Q: The target is a DUF465 domain-containing protein from Roseovarius, or possibly one domain of it: MSQLPKEFYDEFPDHADQIKKLEAENPDFRAKALRYHELQRAAHRAEMDEEPQSQEADVEMMKERDTMRDELMRHIMI

The starting nanobody, numbered sequentially along its chain, is: QVQLQESGGGLVQAGGSLRLSCAASGSTLSNSPVGWYRQAPGKEREFVAGILSNDDTHYADSVKGRFTISRDNDTVYLQMNSLKPEDTAVYYCAAYVPDPDGRNIPHTYWGQGTQVTVSS

A: All structures and binding outcomes here are predictions from modeled interfaces, not measurements.

Q: What does Asn104Arg do in the nanobody's CDR3?

A: Computed binding stays about the same, so the starting design remains the running best. Asn104 only grazes the target's His44, and arginine finds no lasting partner, leaving little gained or lost.

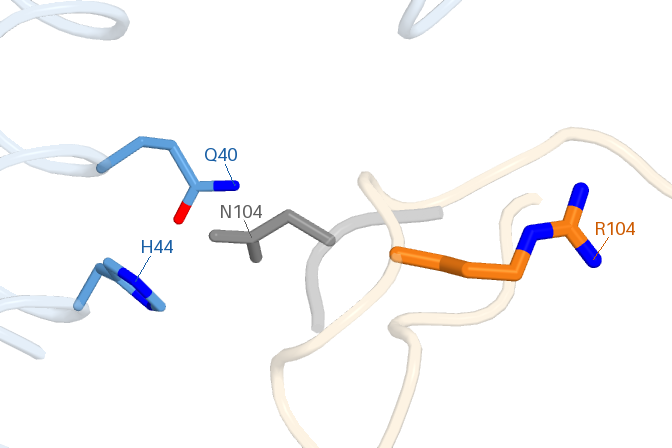
Asn104Arg near the target's Gln40 and His44, with the old side chain gray, the new one orange and target residues blue. In every panel, a dashed line is a polar contact in that particular model; the discussion ignores those that don't recur across predictions.

Q: And Arg103Ser, next door?

A: Predicted binding is essentially unchanged, and Arg103 stays. Neither side chain holds a steady contact with the target, which probably explains why losing a positive charge here matters so little.

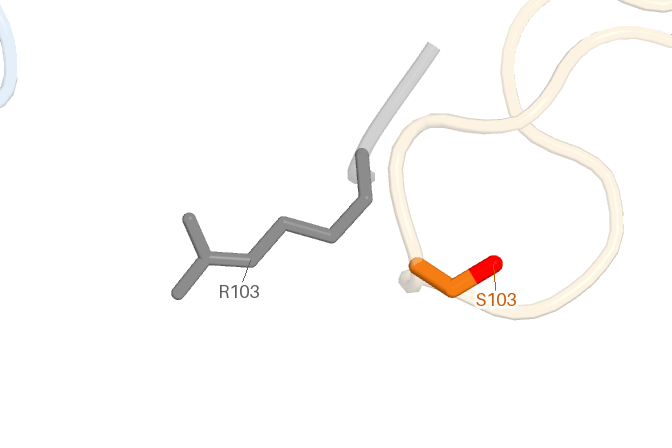
Arg103Ser, with no target residue close enough to draw.

Q: How does Tyr96Leu fare, also in CDR3?

A: This candidate is predicted to bind worse and is dropped. Tyr96 hydrogen-bonds to the backbone of the target's Glu11 and rests against Glu11, Phe12, Arg69 and Met73. With leucine, no reliable binding arrangement emerges. It is hydrophobic, but may lack the ring's reach and the hydroxyl needed here.

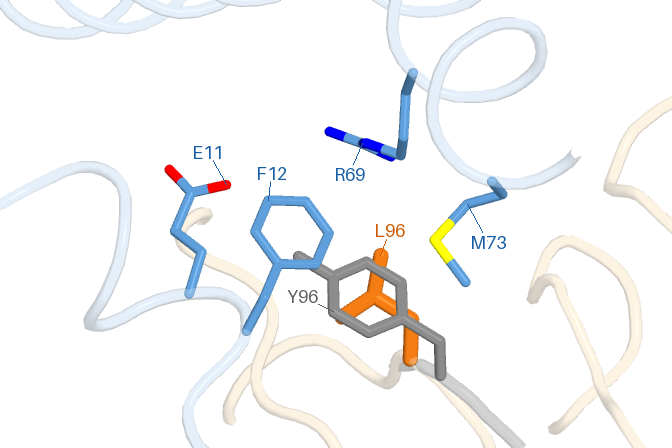
Tyr96Leu beside the target's Glu11, Phe12, Arg69 and Met73.

Q: What about Leu52Arg in CDR2?

A: Computed binding goes down sharply, so Leu52 stays. Leucine lies against Asp70, Met73 and Arg74 on a target helix, while the arginine candidate cannot be placed with confidence. A long, charged side chain probably suits this snug patch poorly, even with an aspartate nearby.

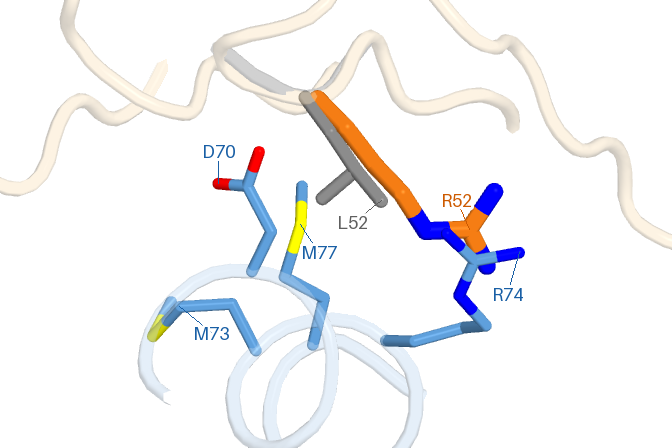
Leu52Arg overlaid on the earlier pose, with the target's Asp70, Met73, Arg74 and Met77.

Q: What happens with Tyr96Ala?

A: It is predicted to bind far worse and is discarded. How it sits on the target is uncertain, but a methyl group can hardly span the target's Glu11, Phe12, Arg69 and Met73 as tyrosine does. The drop exceeds leucine's, suggesting that bulk matters here.

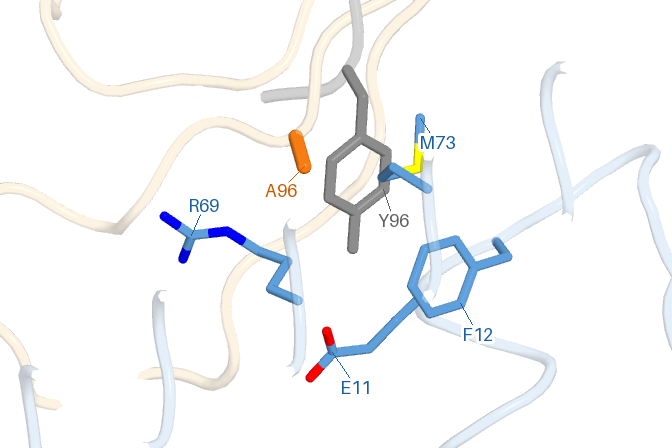
Tyr96Ala with the target's Glu11, Phe12, Arg69 and Met73.

Q: And Gly35Glu, in CDR1?

A: Computed binding goes down steeply, and glycine is retained. Gly35 just brushes the target's Met77, and glutamate yields no dependable pose. Having no side chain may be glycine's value: glutamate would push bulk and charge toward a hydrophobic methionine.

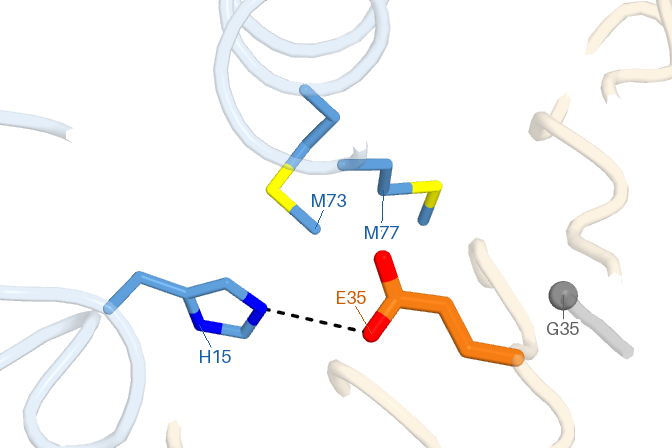
Gly35Glu near the target's His15, Met73 and Met77.

Q: What does Gly50Arg do in CDR2?

A: This candidate is predicted to bind much worse and is set aside. Gly50 has no lasting target contact and the arginine's placement is unreliable, so contacts alone don't explain the loss. Arginine may crowd the space around the target's Met77 and Ile78.

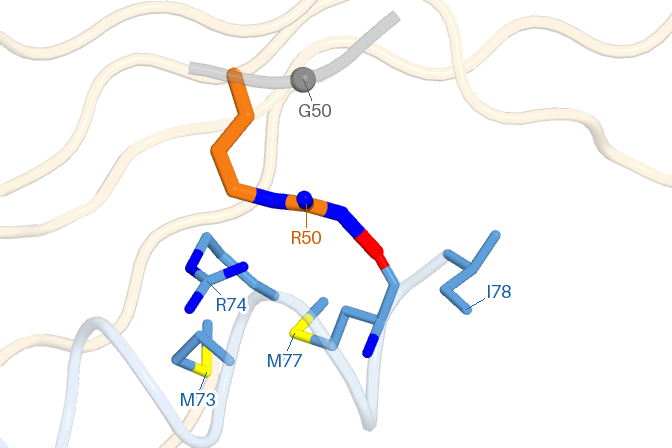
Gly50Arg near the target's Met73, Arg74, Met77 and Ile78.

Q: How about Thr108Ala in CDR3?

A: Computed binding goes down, leaving the starting design as the running best. Thr108 hydrogen-bonds to His15 in a target loop. Alanine has no hydroxyl and gives no trustworthy pose, so that polar link probably helps position CDR3.

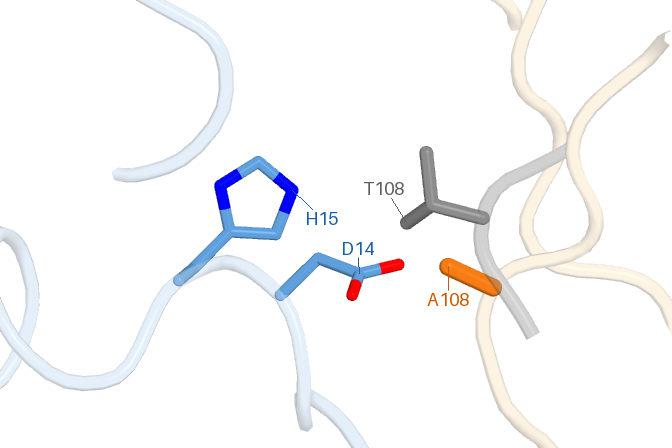
Thr108Ala beside the target's Asp14 and His15.

Q: What comes of His58Gln in CDR2?

A: Computed binding goes up, and this becomes the running best. Both histidine and glutamine lie against the target's Arg74, and the nanobody's Asp56 now presses against that arginine too. A flexible side chain may accommodate Arg74 better than a rigid ring does.

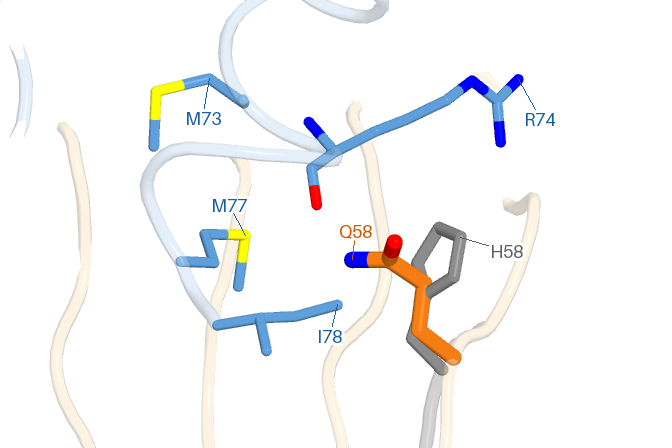
His58Gln with the target's Met73, Arg74, Met77 and Ile78.

Q: With Gln58 in place, what does Asn104Tyr do?

A: Predicted binding holds about level, so Asn104 stays. In the running best, it makes a backbone hydrogen bond with the target's Gln40. With tyrosine the pose shifts, the ring only skims the target's Tyr36, and the nanobody's Tyr96 loses contact with the target's Phe12. The rearrangement brings no evident advantage.

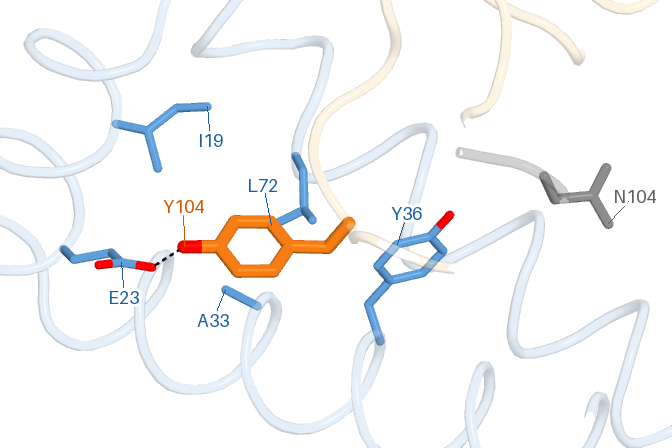
Asn104Tyr, the old binder overlaid on the new pose, with the target's Ile19, Glu23, Ala33, Tyr36 and Leu72.

Q: And Leu52Ser?

A: The candidate is predicted to bind far worse and is dropped. Its position on the target is unresolved, but small, polar serine is unlikely to cover the target's Asp70, Met73 and Arg74 as leucine does. Together with the arginine result, this suggests a need for mid-sized hydrophobic bulk.

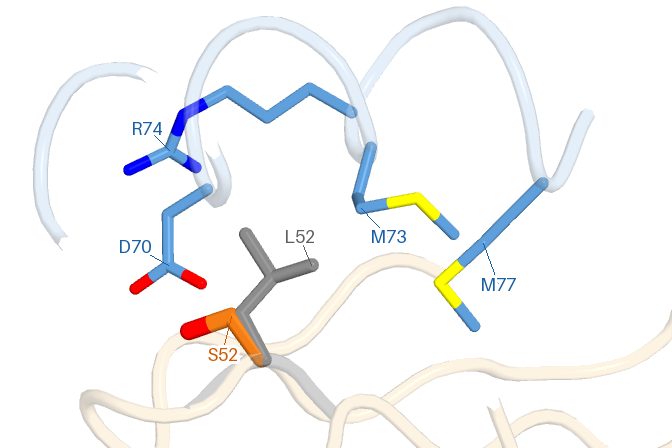
Leu52Ser overlaid on the earlier pose, with the target's Asp70, Met73, Arg74 and Met77.

Q: What about Pro98Leu in CDR3?

A: It is predicted to bind better and joins Gln58 in the running best. Proline hardly reaches the target's Arg69, whereas leucine settles against it, plausibly using the nonpolar stretch of arginine's side chain. The nanobody's Ile105 also gains contact with the target's Pro13, although its Phe47 and Tyr96 lose their packing against the target's Met77 and Phe12, respectively.

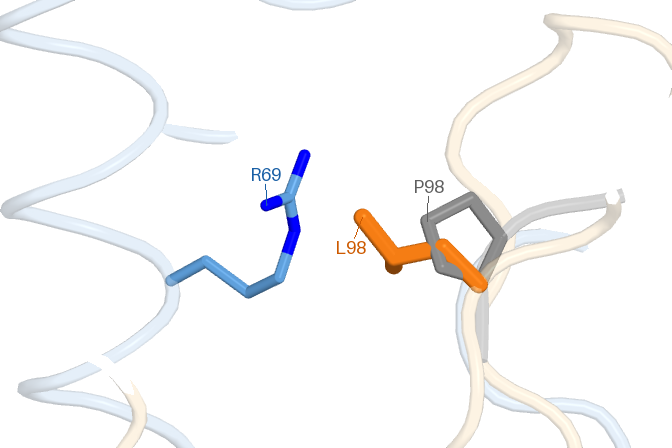
Pro98Leu beside the target's Arg69.

Q: And Pro106Leu, further along that loop?

A: Computed binding goes up, so Leu106 is carried forward too. Proline rests against the target's Phe12; leucine keeps that contact, reaches Met73 and forms a backbone-to-backbone hydrogen bond with Glu11. Proline lacks a backbone NH, so the gain may come from both main chain and side chain. Nearby, the nanobody's Asn104 now lies against the target's Gln40, while its Arg103 loses a backbone hydrogen bond to that residue.

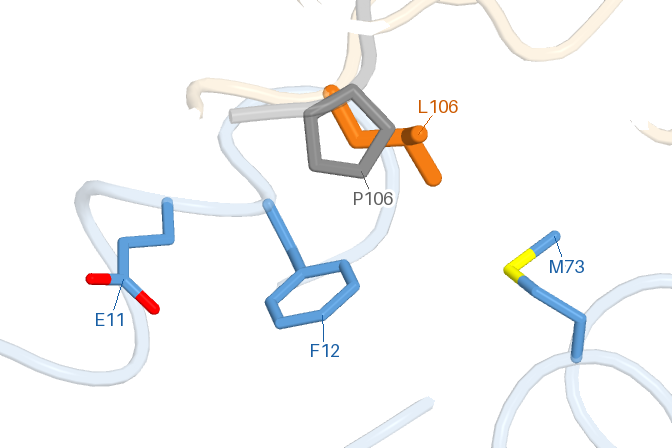
Pro106Leu with the target's Glu11, Phe12 and Met73.

Q: How does Leu52Asn fare?

A: Computed binding goes down by a wide margin, and leucine stays. The nanobody adopts a different pose, with asparagine hydrogen-bonding to the target's Asp70 in place of leucine's packing against Asp70, Met73 and Arg74. Since the two side chains are similar in size, hydrophobic character appears to be what counts.

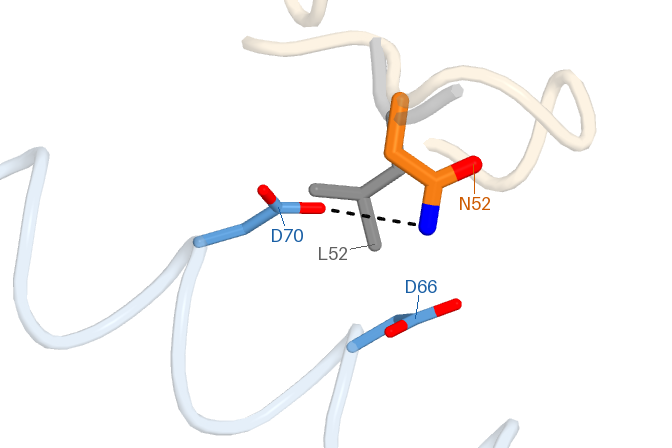
Leu52Asn, the old binder overlaid on the new pose, with the target's Asp66 and Asp70.

Q: What does Gln58Leu do?

A: It is predicted to bind about equally well, so Gln58 remains. In the running best, glutamine lies along the target's Arg74 and hydrogen-bonds to its backbone. Leucine keeps only the packing, which suggests that fit against Arg74 matters more than that bond.

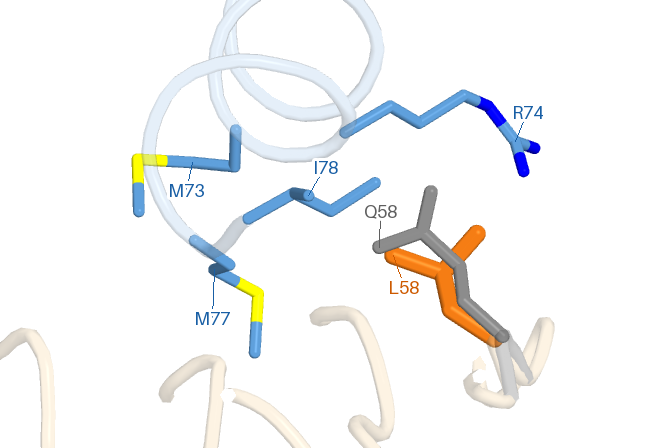
Gln58Leu with the target's Met73, Arg74, Met77 and Ile78.

Q: And Asn104His?

A: Computed binding hardly moves, and the substitution is not kept. Asparagine's contact with the target's Gln40 gives way to glancing touches on Glu11, Gln40 and Arg65. This position seems to contribute little either way.

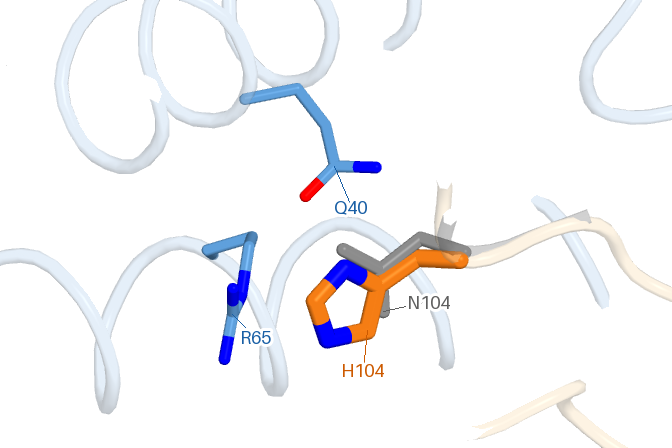
Asn104His near the target's Gln40 and Arg65.

Q: What happens with Arg103Tyr?

A: There is no real change in predicted binding, so Arg103 stays. Both side chains merely graze the target's Glu11, and the aromatic ring apparently finds no surface to settle on.

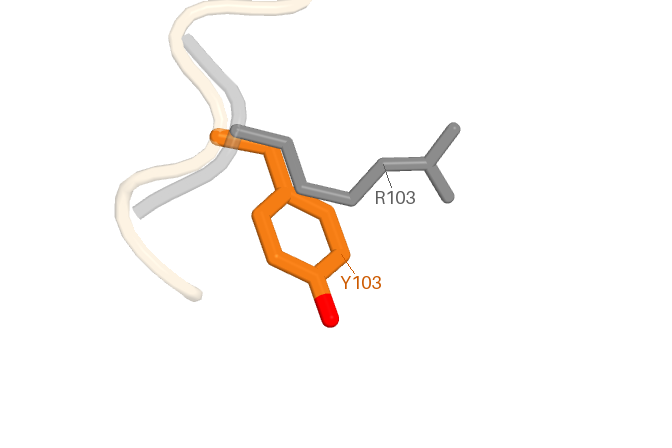
Arg103Tyr, with no target residue near enough to show.

Q: How about Asn104Lys?

A: Computed binding is much the same, and the running best stands. Lysine only brushes the target's Glu11 and Gln40, where asparagine rests against Gln40. No salt bridge to the glutamate appears, so the added charge seems to go unused.

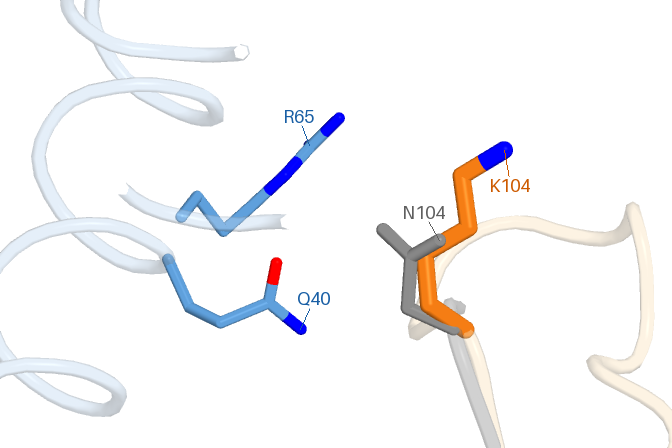
Asn104Lys near the target's Gln40 and Arg65.

Q: And Pro33Gly in CDR1?

A: This candidate is predicted to bind about as well, and Pro33 is retained. Proline sits against the target's Met73 and Met77, while glycine scarcely meets Met77. The nanobody's Leu52 and Asn54 gain packing against the target's Met77 and Asp70, respectively, which may offset the loss.

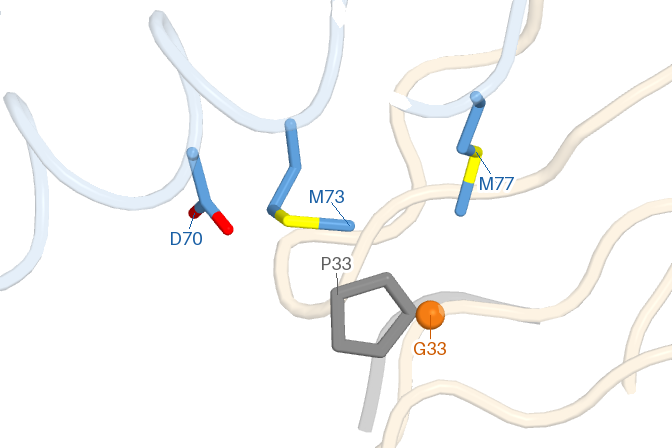
Pro33Gly with the target's Asp70, Met73 and Met77.

Q: Which design comes out best overall?

A: The one carrying His58Gln, Pro98Leu and Pro106Leu. It is predicted to bind far better than the start, with moderate confidence in the modeled interface. Its sequence is: QVQLQESGGGLVQAGGSLRLSCAASGSTLSNSPVGWYRQAPGKEREFVAGILSNDDTQYADSVKGRFTISRDNDTVYLQMNSLKPEDTAVYYCAAYVLDPDGRNILHTYWGQGTQVTVSS

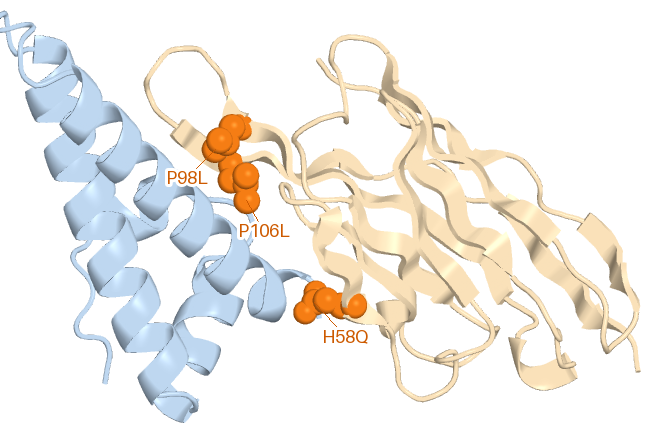
The whole final complex, target pale blue and nanobody pale orange, with side chains that differ from the start as orange spheres.

Q: What does this target want from a binder?

A: The predictions favor hydrophobic cover for the target helix around Met73 and Met77, supported by polar contacts. On the nanobody, that means leucine at 52, a large side chain such as tyrosine at 96, and leucines at 98 and 106, which meet the target's Arg69 and its Phe12 and Met73, respectively. Glutamine or leucine at 58 suits the target's Arg74, and the nanobody's Thr108 and the backbone of its Leu106 hydrogen-bond to the target's His15 and Glu11.

The model also has the nanobody's Ser53 and Asn54 hydrogen-bonding to the target's Asp70, its Asp56 in a salt bridge with Arg74, and its framework Tyr37 and Phe47 covering Met77, though no substitution tests these.

Nanobody positions 103 and 104 tolerate the changes tried without predicted gain, as does 33 with glycine. The predictions argue against polar or charged residues at 52, smaller side chains at 96, losing the hydroxyl at 108, and bulky charged residues in place of Gly35 or Gly50.